The target is a DUF2844 domain-containing protein from Trinickia.

Target sequence: MRITRIAACAATVAFCFTSTAYAALGGSPSTPANLHPTASASVATQAGSGYSVNVTTFSDGLVVREYVANGAVFGVSWSGPSMPDLTVLFGSYYAPLQQGASDYRKANGGLSMVIVNQAGLVAQVGGRAGAFSGHAYLPNALPSGVAASAIQ

Starting binder sequence: SEEERRKLLEKYRKESIKLLEEVLEEEKARKNKDEKEIKIIEENIEALKKGPGAEAIESLYMKIKFVLG

Backbone model:
Amino acid sequence: MRITRIAACAATVAFCFTSTAYAALGGSPSTPANLHPTASASVATQAGSGYSVNVTTFSDGLVVREYVANGAVFGVSWSGPSMPDLTVLFGSYYAPLQQGASDYRKANGGLSMVIVNQAGLVAQVGGRAGAFSGHAYLPNALPSGVAASAIQ
Amino acid sequence: SEEERRKLLEKYRKESIKLLEEVLEEEKARKNKDEKEIKIIEENIEALKKGPGAEAIESLYMKIKFVLG
């Protein structure tokens, strides 16, 4: 009976880890398989001034960058022949992203580019068949001395 | 299943073409139409009609739905 209770606690801990892995922007870096399940991935870490960059390269040519400081992703970018799952990459910021995209299209028309600037989220989503790209950041989470232009 | 995915991708392709053709007519009718945007929309339609790979269909469909809401 004692061992069963310990196992239940361990299962609870595993569940917590899984939840954390799915909230990239504003949280922990994403899991590549959740981000783009149709291709294999290679992950590398690059150093920046006061942050690190988690660079995930997928076998189809998609590249996703997650800019990390203080254990949290404060910026993201992607480019390639496919798109990452934006619901995974944006997490709780997906709703304001979608609202901002709707507002942008209503004001400007078109389909190839949307620009979002809502409290707490700045994003640009673009591209067309075979050439998708975009980036986003949290203005209030930028590390000291890091310009928004670093997220590319 | 493989058959369910194949049917879904065909649905995505057909719906994407329909939505893009609607957006194309909207752009052509705008007072301040953007010719570069029109060309891009036409190229997306042509790409879908040529039968692109599964990932291209899915990515373009997701972008269209994201933008259109």
């Amino acid at each position: 009976m004692r061992i069963t209770r310990i196992a239940a606690c361990a299962a609870t801990v595993a569940f917590c880890f899984t939840s954390t892995a799915y909230a990239a922007l504003g949280g922990s870096p994403s899991t590549p398989a959740n981000l783009h399940p149709t291709a294999s991935a290679s992950v590398a870490t690059q150093a920046g001034s006061g942050y690190s960059v988690n660079v995930t390269t997928f076998s189809d040519g998609l590249v996703v960058r997650e800019y990390v400081a203080n254990g949290a992703v404060f910026g993201v970018s992607w480019s390639g022949p496919s798109m990452p799952d934006l619901t995974v990459l944006f997490g709780s910021y997906y709703a304001p992203l979608q609202q901002g995209a709707s507002d942008y299209r209503k004001a400007n028309g078109g389909l190839s580019m949307v620009i979002v600037n809502q409290a707490g989220l700045v994003a640009q989503v673009g591209g067309r068949a075979g050439a998708f790209s975009g980036h986003a950041y949290l203005p209030n989470a930028l590390p000291s001395g890091v310009a928004a232009s670093a997220i590319q | 299943s493989e058959e369910e995915r194949r049917k879904l991708l065909e649905k995505y392709r057909k719906e994407s073409i329909k939505l893009l053709e609607e957006v194309l007519e909207e752009e052509k009718a705008r007072k301040n139409k953007d010719e570069k945007e029109i060309k891009i929309i036409e190229e997306n339609i042509e790409a879908l009609k040529k039968g692109p790979g599964a990932e291209a269909i899915e990515s373009l469909y997701m972008k269209i739905k994201f933008v259109l809401g």

Every structure and every effect on binding described here is computed, not measured in an experiment.

## Step 1: E37F

What is the net effect on binding of E37F, in the binder's second helix?

Result: A large predicted loss. E37 lies against target G110 and S112, hydrogen bonding to the backbone of L111 and S112 and to the S112 side chain. The variant cannot be placed reliably on the target. Phenylalanine cannot form those bonds, which probably explains the loss.

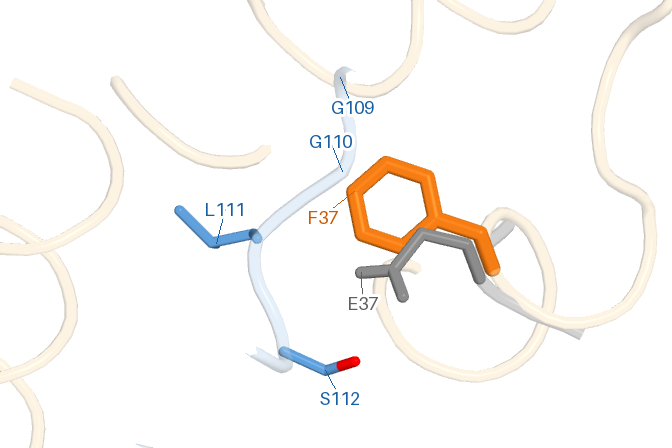
E37F laid onto the parent's pose near target G109 to S112, with the old side chain gray, the new one orange and target residues blue. Throughout, dashed lines are the polar contacts of just the one model drawn; only those that persist from model to model count as bonds in the text.

## Step 2: E26Y

Should E26Y, in the first helix, go into affinity maturation?

Result: No; it is predicted to undermine binding. Binder E26 forms a salt bridge with target R105, and with tyrosine there, no dependable pose emerges. A neutral ring seems a poor substitute for a carboxylate opposite arginine.

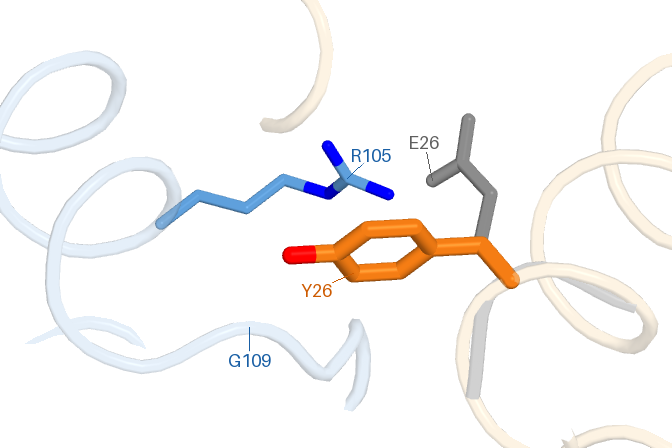
E26Y laid onto the parent's pose, beside target R105 and G109.

## Step 3: E26H

Suppose E26H is swapped in instead. Would that be an upgrade?

Result: No, a predicted downgrade, and the pose is again uncertain. Histidine is smaller than tyrosine and can hydrogen bond, but it also lacks a negative charge. The two results suggest that the pairing with target R105 matters.

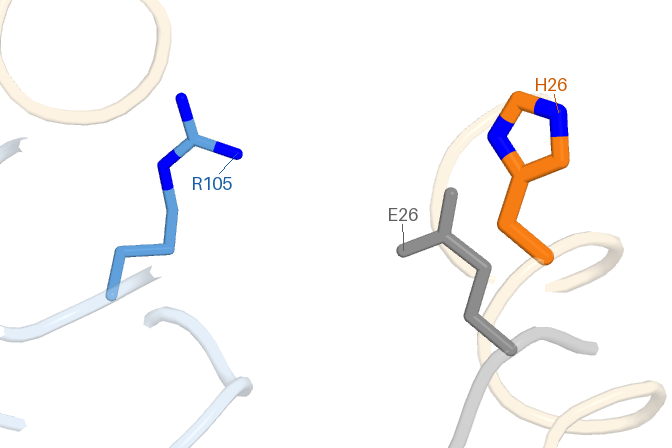
E26H beside target R105.

## Step 4: S59Y

Is S59Y, in the third helix, positive, negative or null for affinity?

Result: Strongly negative, by prediction. Binder S59 nestles against target S82, M83 and F132 and hydrogen bonds to the M83 backbone. The variant has no trustworthy pose, plausibly because a site that fits serine has no room for a ring.

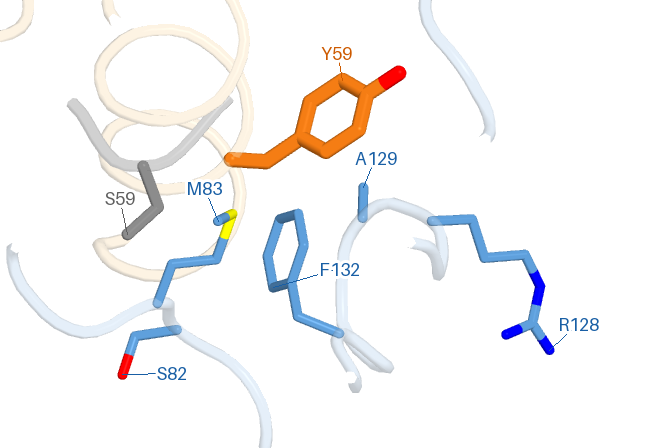
S59Y among target S82, M83, R128, A129 and F132.

## Step 5: N44D

What is the net effect of N44D, in the second helix?

Result: A large predicted gain. Aspartate keeps asparagine's hydrogen bond to the target A129 backbone and also settles against R128, while binder K63 loses its contacts with target S112. A negative charge near arginine, with almost no change in shape, is the likely benefit, although no salt bridge from D44 appears in this model. The variant becomes the parent, the design on which further mutations are made.

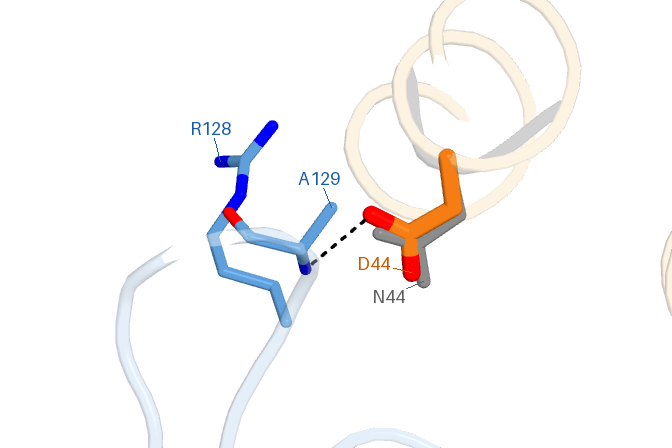
N44D beside target R128 and A129.

## Step 6: E55K and M62T

Should E55K and M62T, both in the third helix, go forward together?

Result: No; the pair is expected to weaken binding. Binder E55 hydrogen bonds to target T38 but sits near the like-charged D60. Lysine removes that repulsion and stays against D60, yet gives up T38. Meanwhile, threonine at 62 only grazes target M83, which methionine contacted well. Either loss could be responsible.

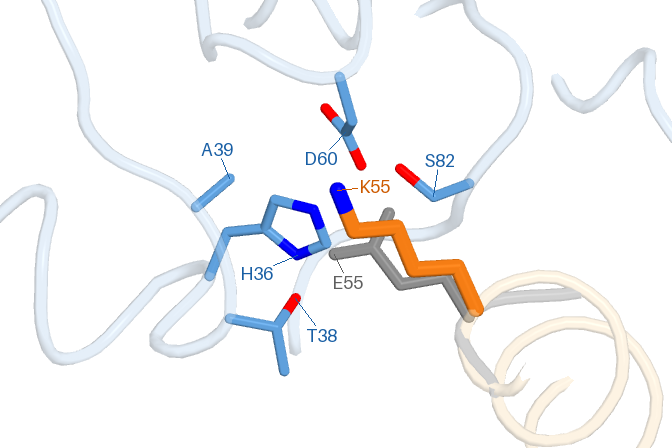
E55K near target H36, T38, A39, D60 and S82.

## Step 7: L60Y

Would swapping in L60Y, in the third helix, be an upgrade?

Result: No, a modelled downgrade. Tyrosine keeps leucine's contacts with target A129 and F132 and adds R128, and binder D44 gains a salt bridge to R128. However, binder E37 rests less closely on target S112, and binder M62 parts from M83. The ring may shift its neighbours at a cost that outweighs the additions.

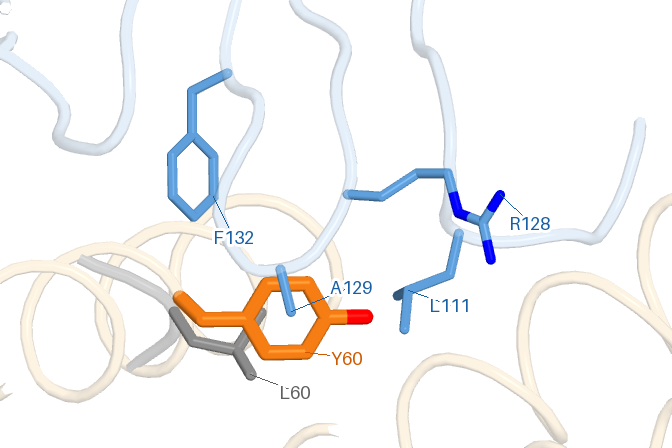
L60Y among target L111, R128, A129 and F132.

## Step 8: E27L

How does E27L, in the first helix, rate for affinity?

Result: Null, most likely, as computed. Glutamate's hydrogen bond to the target G110 backbone gives way to leucine resting against the same residue, and binder E55 loses contact with target D60. The hydrogen bond seems replaceable, but with nothing gained, the parent keeps E27.

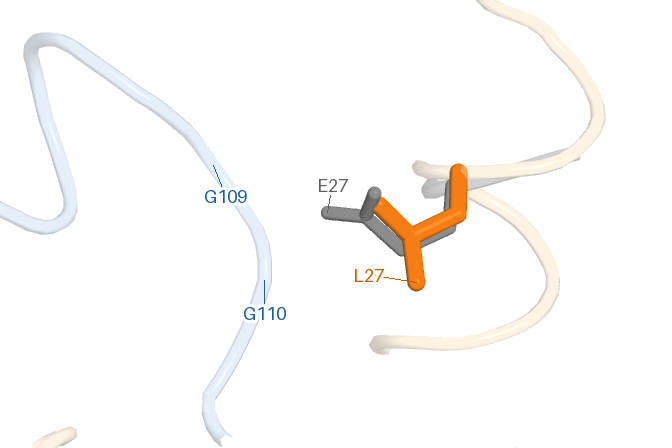
E27L beside target G109 and G110.

## Step 9: L60V and K65A

What is the net effect of L60V with K65A, both in the third helix?

Result: A large computed loss. Valine still reaches target A129 but falls short of F132, and binder S59 and M62 both loosen from target M83. Position 65 only brushes target Q98 as either lysine or alanine. The shorter side chain at 60 is the likelier cause, though the pair does not isolate it.

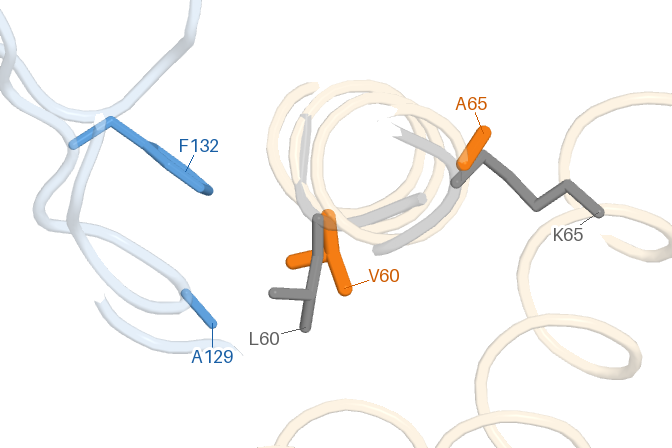
L60V and K65A, with target A129 and F132.

## Step 10: K63R

Should the third-helix mutation K63R go into affinity maturation?

Result: No; binding is predicted to suffer. Like lysine, arginine lies against target M83, G127 and F132 and hydrogen bonds to the G127 backbone, so the contacts do not explain the drop. One possibility is that its broader charged group is awkward to bury beside methionine and phenylalanine.

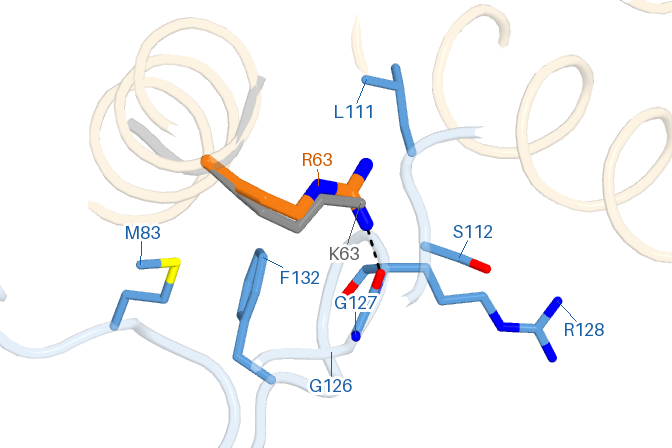
K63R among target M83, L111, S112, G126 to R128 and F132.

## Step 11: K63R and L68M

Suppose K63R comes with L68M, near the binder's C-terminus. Is that an upgrade?

Result: No, a predicted downgrade from the parent. R63 again makes lysine's contacts. Binder L68 touches both R105 and L111 of the target, whereas methionine keeps only R105, and binder S59 loosens from M83. Since K63R is unfavorable alone, the most that can be said is that L68M does not rescue it.

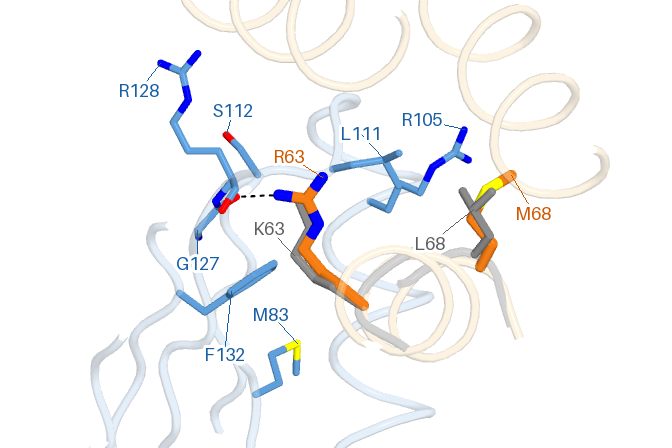
K63R and L68M, with target M83, R105, L111, S112, G127, R128 and F132.

## Step 12: E58N and L60W

Are E58N and L60W, together in the third helix, positive, negative or null?

Result: Strongly negative in the prediction. Position 58 gives up only a glancing contact with target T38, and tryptophan keeps leucine's partners, A129 and F132. The second helix suffers more: binder E37 and I40 ease away from target S112, and D44 loses its bond to A129. Bulk at 60 may displace that helix, echoing L60Y, but E58N could contribute.

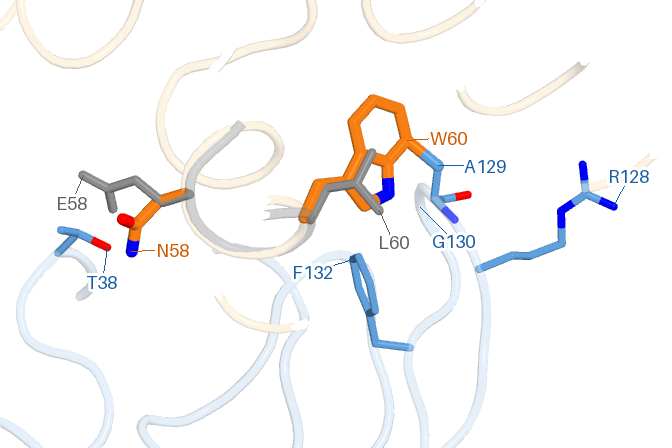
L60W and E58N, with target T38, R128, A129, G130 and F132.

## Step 13: A47I

What is the net effect of A47I, in the second helix?

Result: No net effect is predicted. Isoleucine makes firm contact with target A129, which alanine hardly reaches, while binder S59 loosens from target M83. The changes may cancel, or the added contact may be worth little. The parent keeps A47.

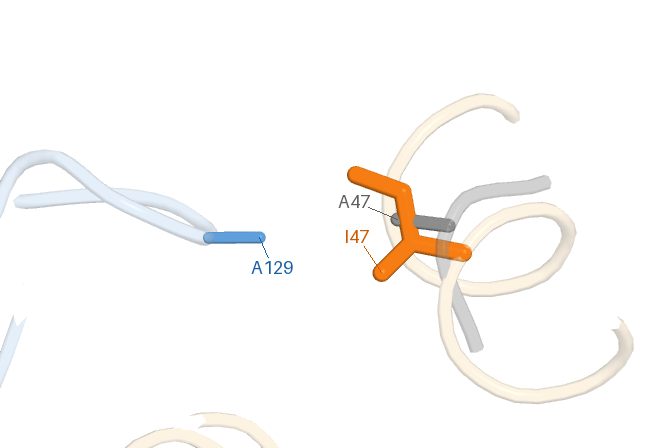
A47I beside target A129.

## Step 14: E37W and E58Y

Should E37W and E58Y go forward together?

Result: No; they are expected to undermine binding severely. The complex cannot be modelled with any certainty. As in step 1, a ring replaces the glutamate that hydrogen bonds to target L111 and S112. That could account for the loss, leaving the effect of E58Y, near target T38, unknown.

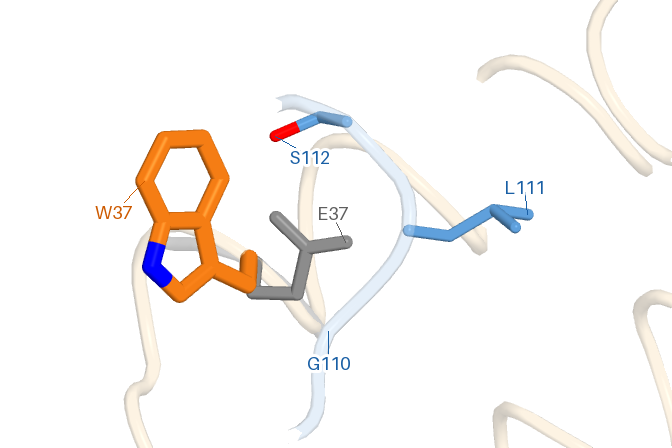
E37W laid onto the parent's pose, beside target G110, L111 and S112.

## Step 15: L68V

Would L68V alone be an upgrade?

Result: No, a computed downgrade. Valine loses target R105 and only skims L111, and binder S59 again loosens from M83. Leucine's length and branched tip appear to let it span R105 and L111, which neither valine nor methionine manages.

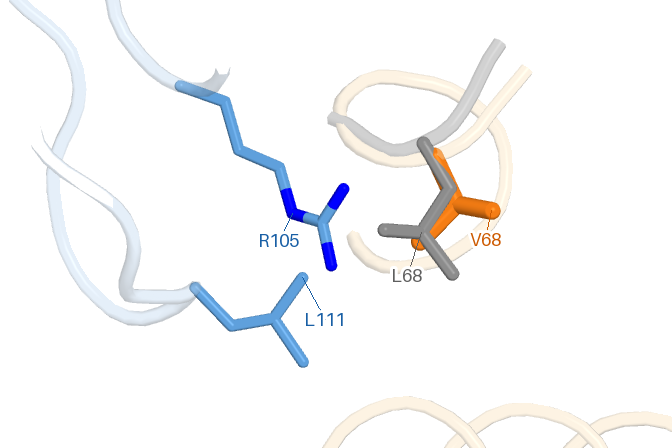
L68V beside target R105 and L111.

## Step 16: E58K and K63N

How do E58K and K63N together rate for affinity?

Result: Strongly positive, by prediction. Asparagine at 63 stays against target M83 and F132 but gives up G127 and its backbone hydrogen bond. K58, like the glutamate it replaces, only brushes target T38. Binder E55 trades contact with target D60 for H36 and S82, and binder V67 leaves R105.

Removing a charge from the partly hydrophobic site around 63 may help, as may a more positive surface near target D60. Neither mutation is tested alone, so the credit cannot be divided. Both enter the parent.

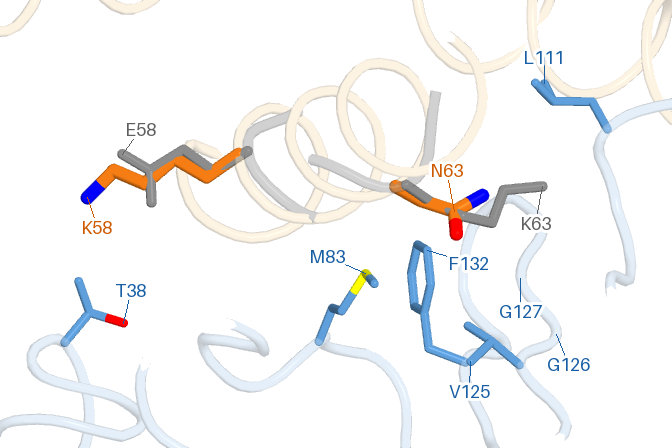
K63N and E58K, with target T38, M83, L111, V125 to G127 and F132.

## Step 17: N63F

What is the net effect of N63F on this parent?

Result: A predicted gain. Phenylalanine keeps target M83 and F132 and extends to L111, S112, V125, G126 and G127. Glycines have no side chains, so they leave room for a ring to lie against the strand, flanked by nonpolar residues. The site seems to favor uncharged bulk, consistent with arginine's poor showing. F63 joins the parent.

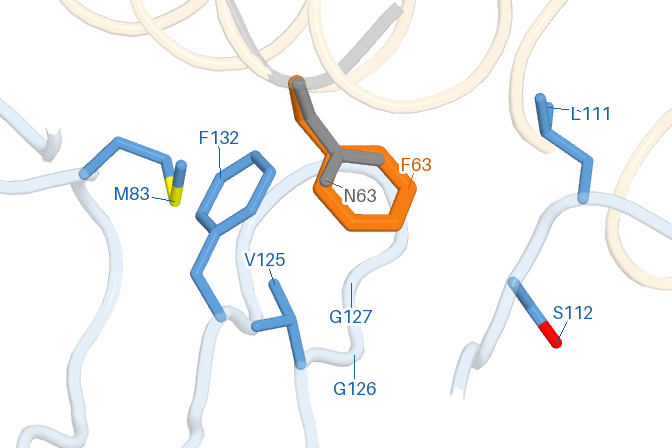
N63F among target M83, L111, S112, V125 to G127 and F132.

## Step 18: E27Y and L68Q

Should E27Y and L68Q go forward together?

Result: No; modelled binding weakens. Tyrosine exchanges the hydrogen bond to target G110 for contact with G109 and G110. Binder R30 moves its backbone bonding from target N108 to K106 and A107, and binder M62 parts from M83. Glutamine at 68 loses target L111 and scarcely meets R105. Steps 8 and 15 make L68Q the stronger suspect, without clearing E27Y.

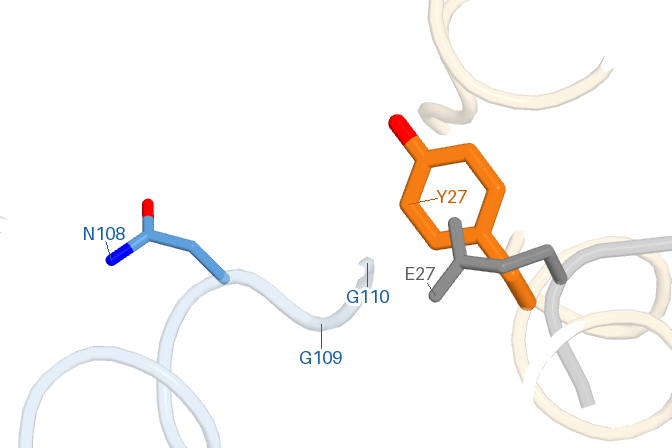
E27Y beside target N108, G109 and G110.

## What this target wants

The best design comes from step 17. It differs from the start by N44D, E58K and K63F, and is predicted to bind far better, in a well-defined pose.

Final binder sequence: SEEERRKLLEKYRKESIKLLEEVLEEEKARKNKDEKEIKIIEEDIEALKKGPGAEAIKSLYMFIKFVLG

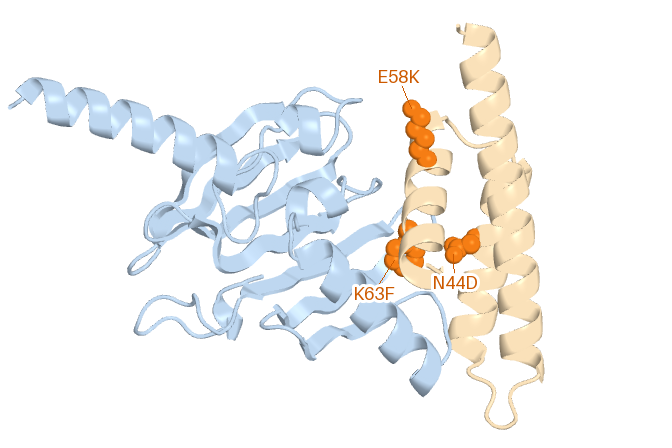
The final complex, with the target pale blue, the binder pale orange and side chains that differ from the start as orange spheres.

The predictions favor a hydrophobic core on the binder's third helix. Position 63 does best as phenylalanine, among target M83, L111, V125 and F132. Leucine suits both 60, against A129 and F132, and 68, across R105 and L111. Position 59 seems to need a small residue such as serine, which bonds to the M83 backbone. Binder F66 also makes broad contact, with target L86, Y94, L97, A101, V114 and V125, but is never varied.

Around that core, the predictions favor acidic side chains: binder E26 opposite target R105, E37 bonding to L111 and S112, and D44 beside R128, which also pairs with the unvaried E43. E55 is worth keeping for its bond to T38 and M62 for its contact with M83, though they are only changed together. K58 stays as part of a favorable pair, while 27 and 47 tolerate leucine and isoleucine, respectively, without benefit.

The models argue against aromatic rings at 26, 37, 59 and 60, arginine at 63, and shortening the leucine at 68 or, probably, at 60. Added contacts alone are a poor guide, since a larger side chain may loosen the interface elsewhere.